Substitutions in a minibinder against uracil phosphoribosyltransferase

The target was uracil phosphoribosyltransferase from Mycoplasmoides gallisepticum.

Target sequence: MKNFIFNHPLISDKLSKMRDVNTGYNFFKQLLTEITTLMMYEVGKGYELEEISVTTPLATTKAHKLKHNFVIVPILRAGLGMVDGVHNVIPTARVGHIGLYRDEKTFQPVEYYSKFPQTMDDGHVIVLDPMLATGASVIKAISLVKNIQPKKPRSIKFMGLLGAPEGLKALNQAHPDVDVYLACLDEKLNDKNYIYPGLGDAGDRIFGTK

Starting binder: DEMQKHMKELGKYFKKELKKLKTERAIRSLKKSALRIFKLQARNEDEDFEDYKEELEEVLDEAIEEFKEEKRRQ

The two are predicted to dock like this:
Amino acid sequence: MKNFIFNHPLISDKLSKMRDVNTGYNFFKQLLTEITTLMMYEVGKGYELEEISVTTPLATTKAHKLKHNFVIVPILRAGLGMVDGVHNVIPTARVGHIGLYRDEKTFQPVEYYSKFPQTMDDGHVIVLDPMLATGASVIKAISLVKNIQPKKPRSIKFMGLLGAPEGLKALNQAHPDVDVYLACLDEKLNDKNYIYPGLGDAGDRIFGTK
Amino acid sequence: DEMQKHMKELGKYFKKELKKLKTERAIRSLKKSALRIFKLQARNEDEDFEDYKEELEEVLDEAIEEFKEEKRRQ
């Protein structure tokens, strides 16, 4: 497994603006899109290329393209805020969706919506959620992706904005084969399982619902 | 067909999420998200979202009206 915690000045600058309580939802969403696009530079480093021929105005030459298809899987609703950021650099990526709710008796995530494109088979999957808090929702979403039949992803990665050490540990234990990319690893979860110091409720801040 | 199945299932998701909401702004935001989700699903199926948009909006608007009526009775 690979845990990549970003330490890049452009990401750090934008993240500080997202944390600011005075940042409105339009700017918050714009910043999330920008950070997601920047993170894709690192997330994409290991993907295979295949050789192609390209005819330029001057010559036909050898070039390269990405070998495999991509599927991004936002965990609803907050994960939708990251989709545009990936599409900025992989516009052909198809989008799966997972909707989860918290069971009031067990406090475990339960699927009530999932849709995956047919191109999942032998493709690269990136699961998206800006928040890796307890890890429960992300762990469940990755299990759903792994259990899609007869489809088998070539790889599964998780990309998030903020994580807590508790959630990262839980995710590494549940899915040791999944690489994890976070813009920042925060101090801890608070008493209500929010990432601390965090940025509040990511869904509310993305969609302007608070 | 597949798009009608997607629309029915998205409608169920939408109704569940509506029950969590308290403001008109939150309801409008959820509706925008549902439209976005379906548009992405249409793309996955090589379908034109515009062919389904009006029907989807009717499904979502009906769910909103039903939710508001239930809330008024409580």

Every structure and binding outcome described here was predicted by computation, not measured.

1. The E9G/E17M/S29E mutant, modelled with the target, seemed a weaker binder than the starting design, which remained the baseline. Gly9 gave up a salt bridge to target Lys115, and Met17 a hydrogen bond to target Tyr112. Glu29 lay against target Phe207 and Thr209 without the serine's hydrogen bonds to target Arg77. Any of these losses could have mattered.

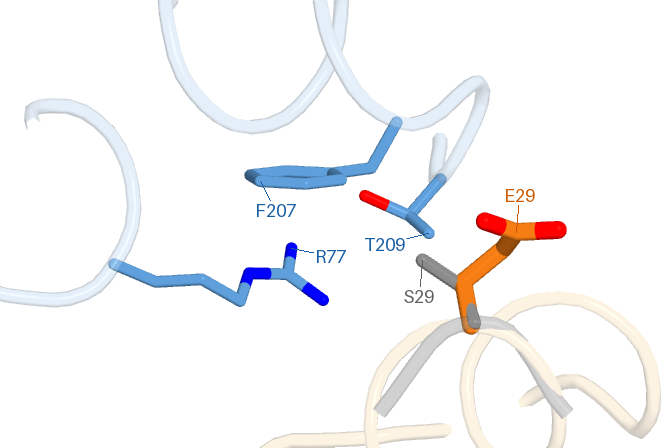
S29E with target Arg77, Phe207 and Thr209, showing the old side chain in gray, the new in orange and target residues in blue. Throughout, dashed lines are the polar contacts of just the one model drawn; the description keeps to bonds found in a majority of the models.

2. Against the target, E9G/R36Y was predicted to perform on par with the baseline. Tyr36 replaced a salt bridge to target Asp84 with a hydrogen bond and leaned on target Leu80. Gly9 again lost its salt bridge, which was perhaps dispensable or compensated.

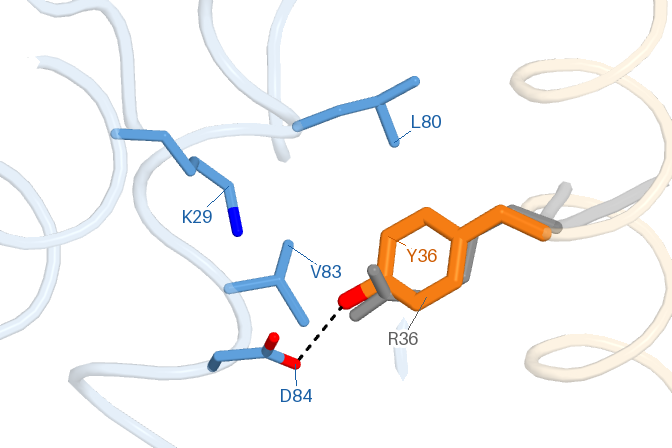
R36Y with target Lys29, Leu80, Val83 and Asp84.

3. The way I see it, R36K/D46G was a non-event for predicted binding. Lys36 preserved the charge pairing with target Asp84. Gly46 removed the binder loop's salt bridge to target Arg94, apparently at little cost.

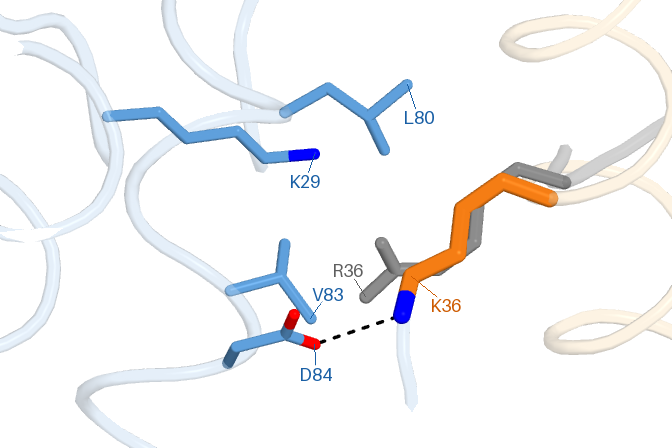
R36K beside target Lys29, Leu80, Val83 and Asp84.

4. The E17M/N44I mutant, modelled in the complex, seemed a far weaker binder. In the baseline, binder Glu17 hydrogen-bonded to target Tyr112, and binder Asn44 to the backbone of target Val95. Neither new side chain could make such bonds, but the mutant could not be placed reliably, leaving no contacts to interpret.

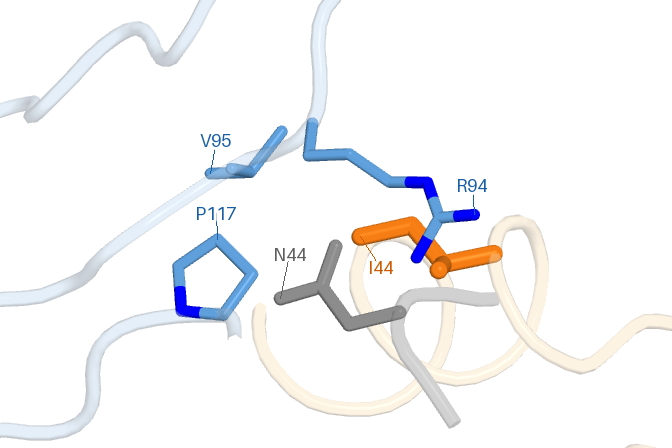
N44I with target Arg94, Val95 and Pro117.

5. Against the target, S33Q was predicted to perform worse than the baseline. Binder Ser33 had hydrogen-bonded to target Arg77, whereas the longer glutamine rested on target Phe207. Binder Ser29 and Leu30 also lost hold of the arginine, so I suspect the cost came from disturbing that whole cluster.

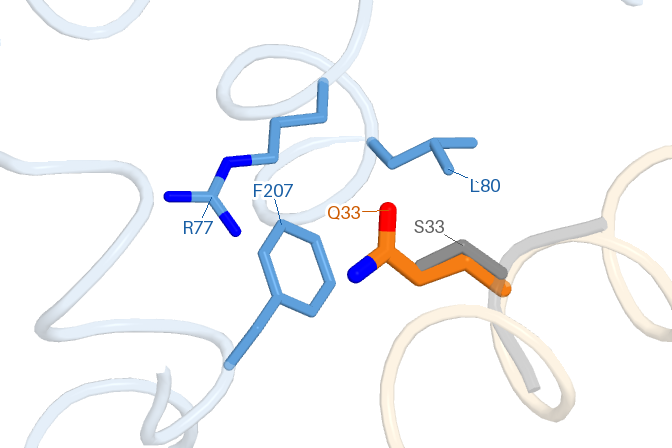
S33Q with target Arg77, Leu80 and Phe207.

6. As I read it, K5H/Y13F/L40Y left predicted binding about the same. His5 hydrogen-bonded to target Lys115, and Tyr40 spread onto target Val83 and His87, but binder Arg43 and Asp46 each lost a polar contact. Phe13 stayed against target Leu76, Tyr112 and Tyr113, suggesting that the tyrosine hydroxyl was unnecessary.

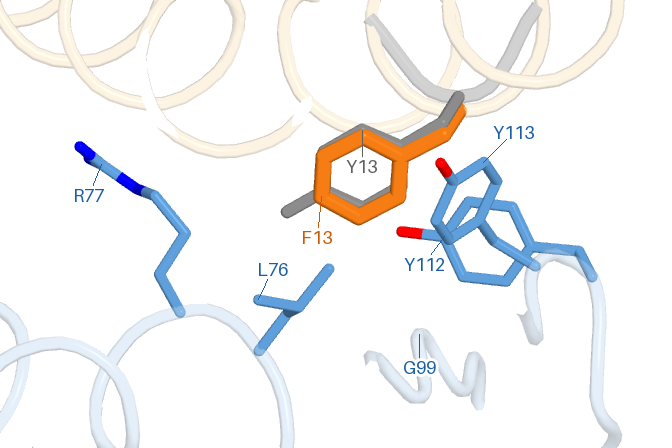
Y13F among target Leu76, Gly99, Tyr112 and Tyr113.

7. The S29A mutant, modelled with the target, was probably a weaker binder. Removing the hydroxyl cost hydrogen bonds to target Arg77 and the backbone of target Phe207, and alanine only grazed those residues. Binder Ser33 lost its hydrogen bond to the arginine too, so Ser29 may have been steadying it in this background.

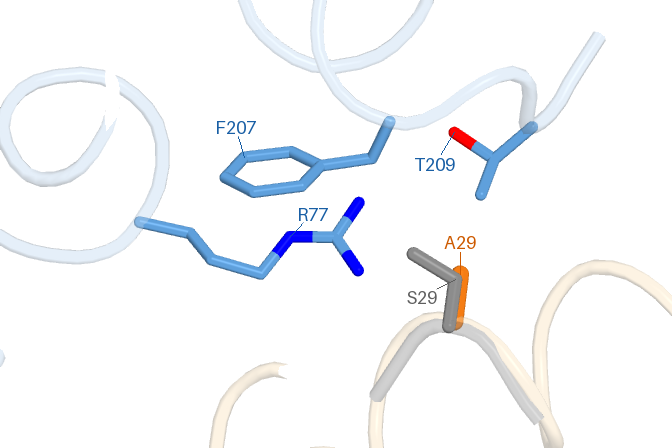
S29A with target Arg77, Phe207 and Thr209.

8. Against the target, N44V was predicted to perform far worse than the baseline. Valine kept the main-chain hydrogen bond with target Arg94 and the contact with target Pro117, but lost the bond to the backbone of target Val95. That pointed to a need for the asparagine amide, which could also explain mutant 4.

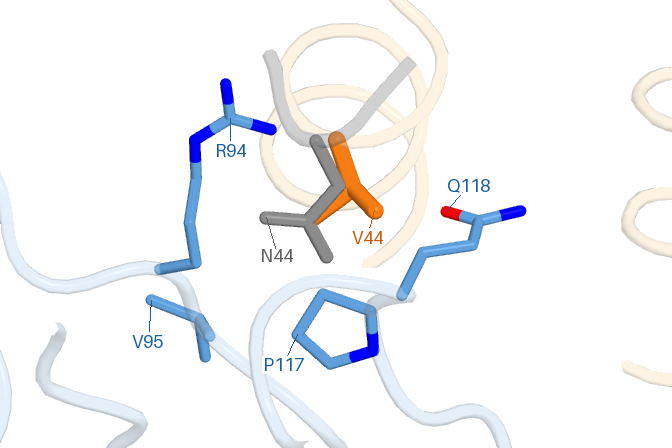
N44V with target Arg94, Val95, Pro117 and Gln118.

9. The way I see it, K16F/S33D/L40H was a gain for predicted binding, and it became the baseline. Phe16 reached target Tyr101 as well as Tyr112. Asp33 turned the hydrogen bond to target Arg77 into a salt bridge, and His40 added a hydrogen bond to target His97 while keeping the leucine's packing. Each made chemical sense, but none was tested alone.

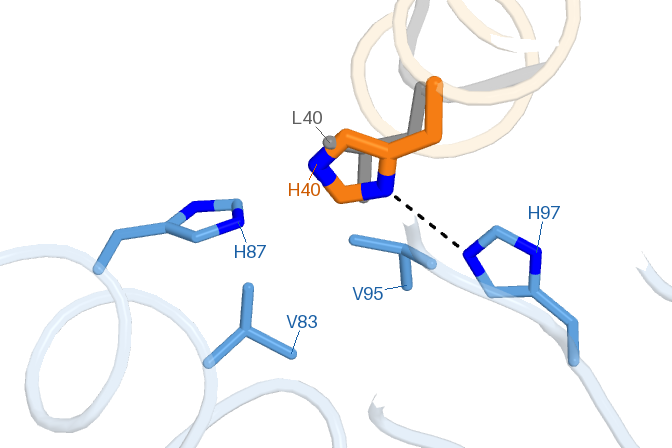
L40H among target Val83, His87, Val95 and His97.

10. The I37N mutant, modelled in the complex, seemed a far weaker binder than the new baseline. Isoleucine had nestled against target Leu76, Leu80 and His97. Asparagine hydrogen-bonded to the histidine but lost Leu76, and binder Phe16 came away from both its tyrosines. A polar bond was apparently poor compensation for hydrophobic packing here.

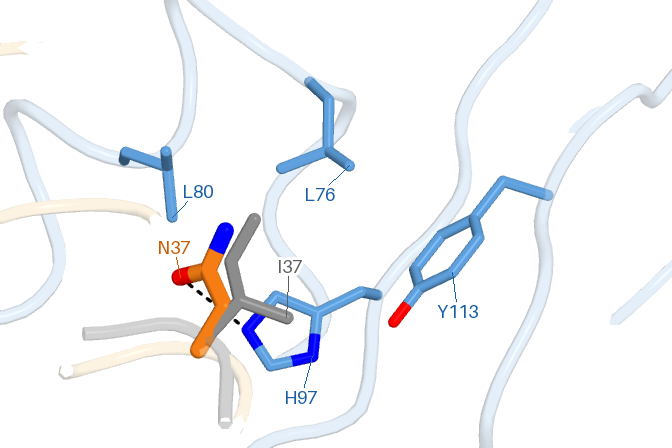
I37N with target Leu76, Leu80, His97 and Tyr113.

11. Against the target, S29A/D46G was predicted to match the baseline. Ala29 lost the hydrogen bonds to target Arg77 and Phe207, and Gly46 the salt bridge to target Arg94. S29A had probably hurt earlier, so binder Asp33 may now have held the arginine well enough to spare the serine.

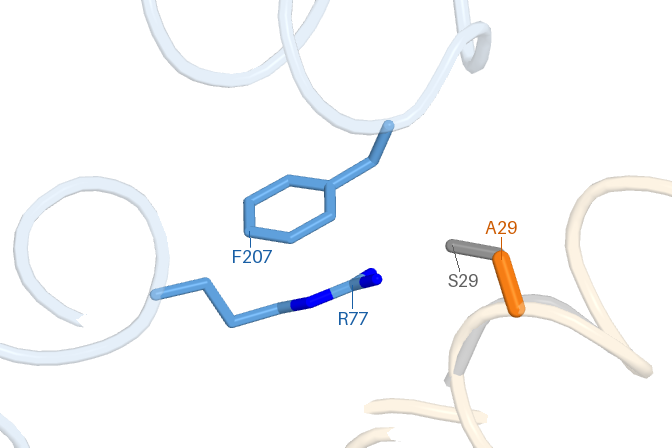
S29A beside target Arg77 and Phe207.

12. To my eye, E9M was a non-event for predicted binding. Methionine gave up the salt bridge to target Lys115 but lay along that lysine and target Tyr113. A charge at binder position 9 again looked optional.

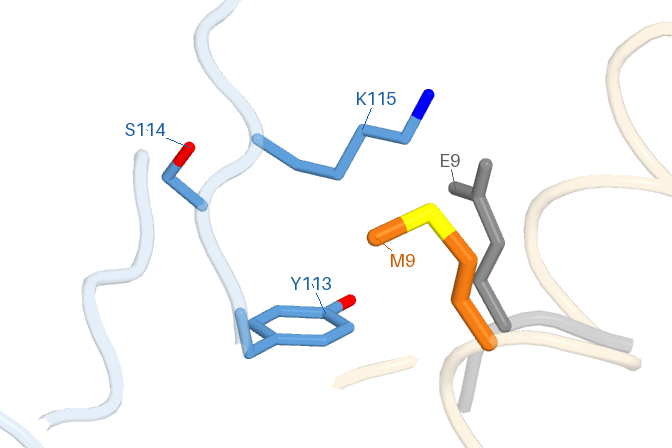
E9M with target Tyr113, Ser114 and Lys115.

13. The A26Q/I37S mutant, modelled with the target, seemed a far weaker binder. Gln26 touched target Thr209 as alanine had, while Ser37 hydrogen-bonded to target His97 and lost target Leu76 and Leu80. Given I37N, I suspect the serine, although these substitutions were not separated.

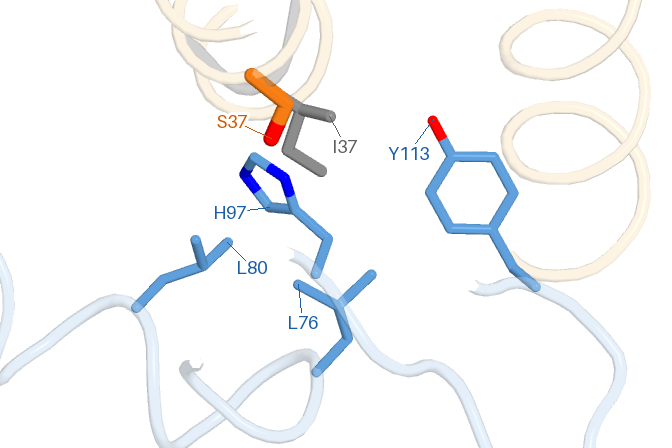
I37S with target Leu76, Leu80, His97 and Tyr113.

14. Against the target, Y13M/A26S/D46Q was predicted to perform on par with the baseline. Met13 lost target Leu76 but kept target Tyr112 and Tyr113, so an aromatic ring seemed inessential there. Ser26 still met target Thr209, and Gln46 let go of target Arg94.

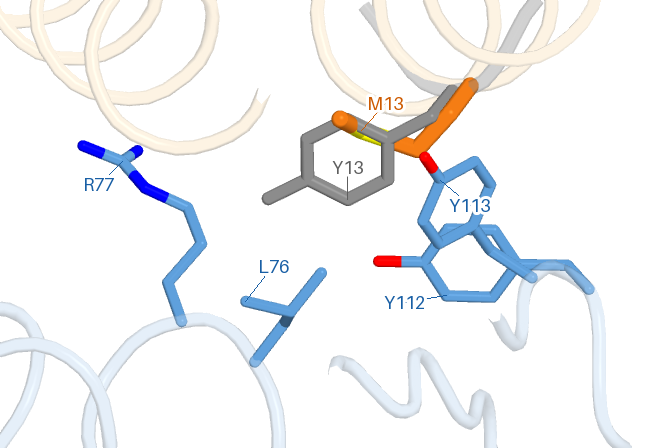
Y13M among target Leu76, Arg77, Tyr112 and Tyr113.

15. The way I see it, H6Q made no real difference to predicted binding. Glutamine rested on target Lys115 as histidine had. The lysine switched its salt bridge from binder Glu9 to binder Glu2, possibly an even trade.

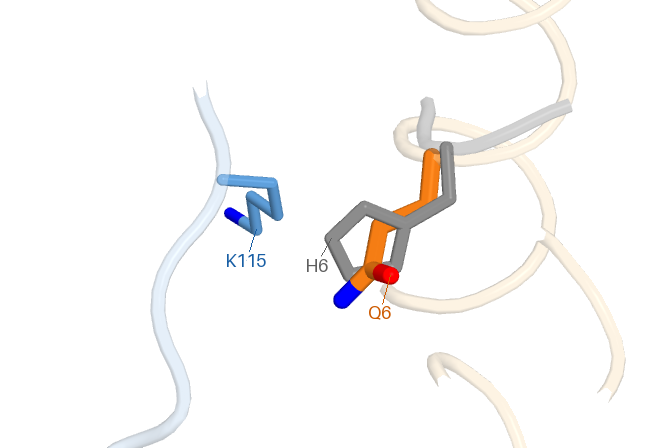
H6Q beside target Lys115.

16. The D46G mutant, modelled in the complex, seemed no different as a binder. Here the substitution stood alone, and it again removed the salt bridge to target Arg94. That pairing appeared to contribute little, as is common for charges on a protein's surface.

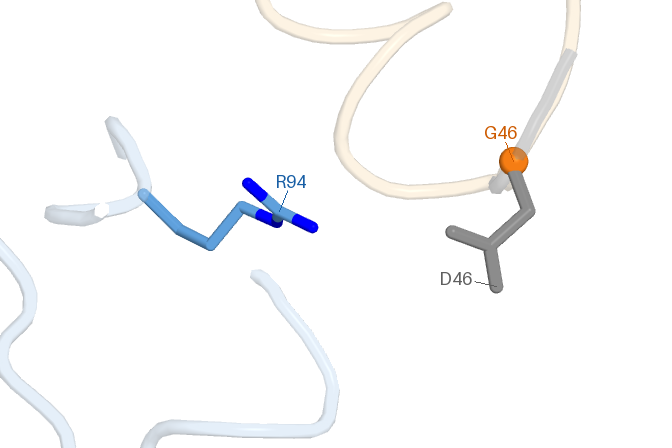
D46G beside target Arg94.

17. Against the target, Y13Q/I37T was predicted to perform far worse than the baseline. Both positions lost target Leu76, and Thr37 also lost target Leu80, keeping only target His97. This fitted the other polar replacements of binder Ile37, though Gln13 may have shared the blame.

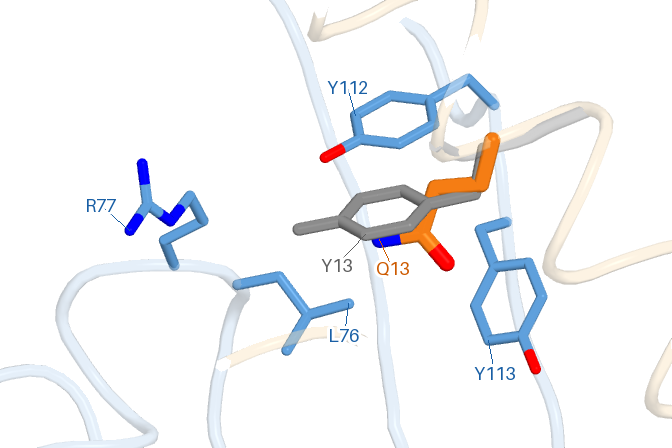
Y13Q among target Leu76, Arg77, Tyr112 and Tyr113.

18. As I read it, E9D was a slight gain for predicted binding, and it was carried into the baseline. The shorter acid kept the salt bridge to target Lys115, and binder His6 gained a hydrogen bond to that lysine. Aspartate may have positioned it a little better, though the same bond had appeared in mutants that did not improve.

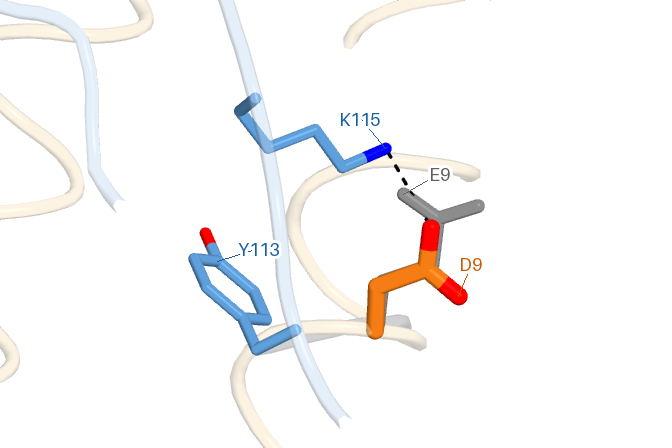
E9D with target Tyr113 and Lys115.

19. The E2I/H6N mutant, modelled with the target, seemed a slightly stronger binder and became the baseline. Neither glutamate nor isoleucine at position 2 made lasting contact with the target. Asn6 kept the histidine's hydrogen bond to target Lys115 without its packing. The contacts did not clearly explain the gain.

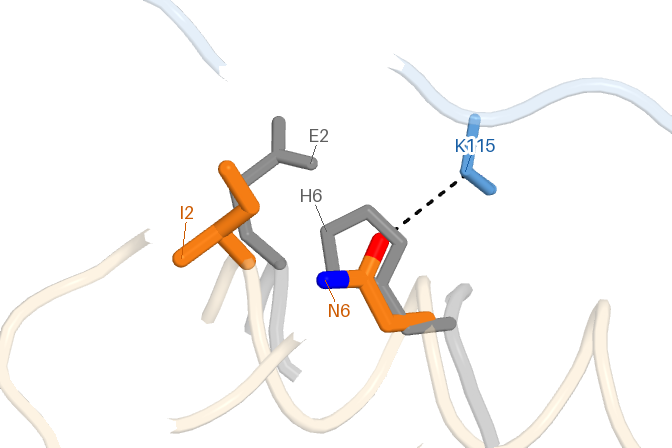
H6N and E2I with target Lys115.

The best design carried E2I/H6N/E9D/K16F/S33D/L40H and was predicted to bind far better than the start, with a confidently modelled interface.

Final binder: DIMQKNMKDLGKYFKFELKKLKTERAIRSLKKDALRIFKHQARNEDEDFEDYKEELEEVLDEAIEEFKEEKRRQ

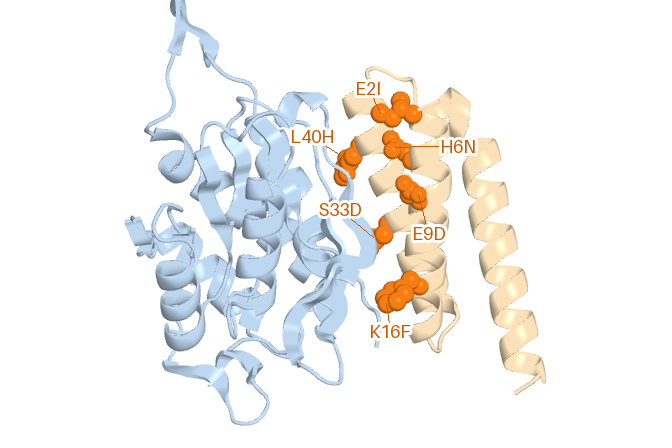
The whole final complex, with the target pale blue, the binder pale orange and side chains that differ from the start as orange spheres.

The predictions favored, above all, two residues on the binder's second helix: hydrophobic Ile37 against target Leu76, Leu80 and His97, and Asn44, whose amide bonded to the backbone of target Val95. They also favored short polar partners for target Arg77 at binder positions 29 and 33. The clearest gain combined an aspartate at 33 with a histidine at 40, facing target His97, and a phenylalanine at 16, against target Tyr101 and Tyr112. With those in place, binder Ser29 appeared optional.

On the first helix, binder position 13 accepted large, mostly nonpolar side chains against target Tyr112 and Tyr113. Substitutions around target Lys115 offered slight gains at most, with aspartate preferred at binder position 9. Elsewhere on the binder, position 36 tolerated lysine or tyrosine as a partner for target Asp84, and the Asp46 salt bridge was expendable. What the predictions disfavored was a polar residue at 37, a branched hydrophobic one at 44, and a glutamine at 33 that lost touch with target Arg77.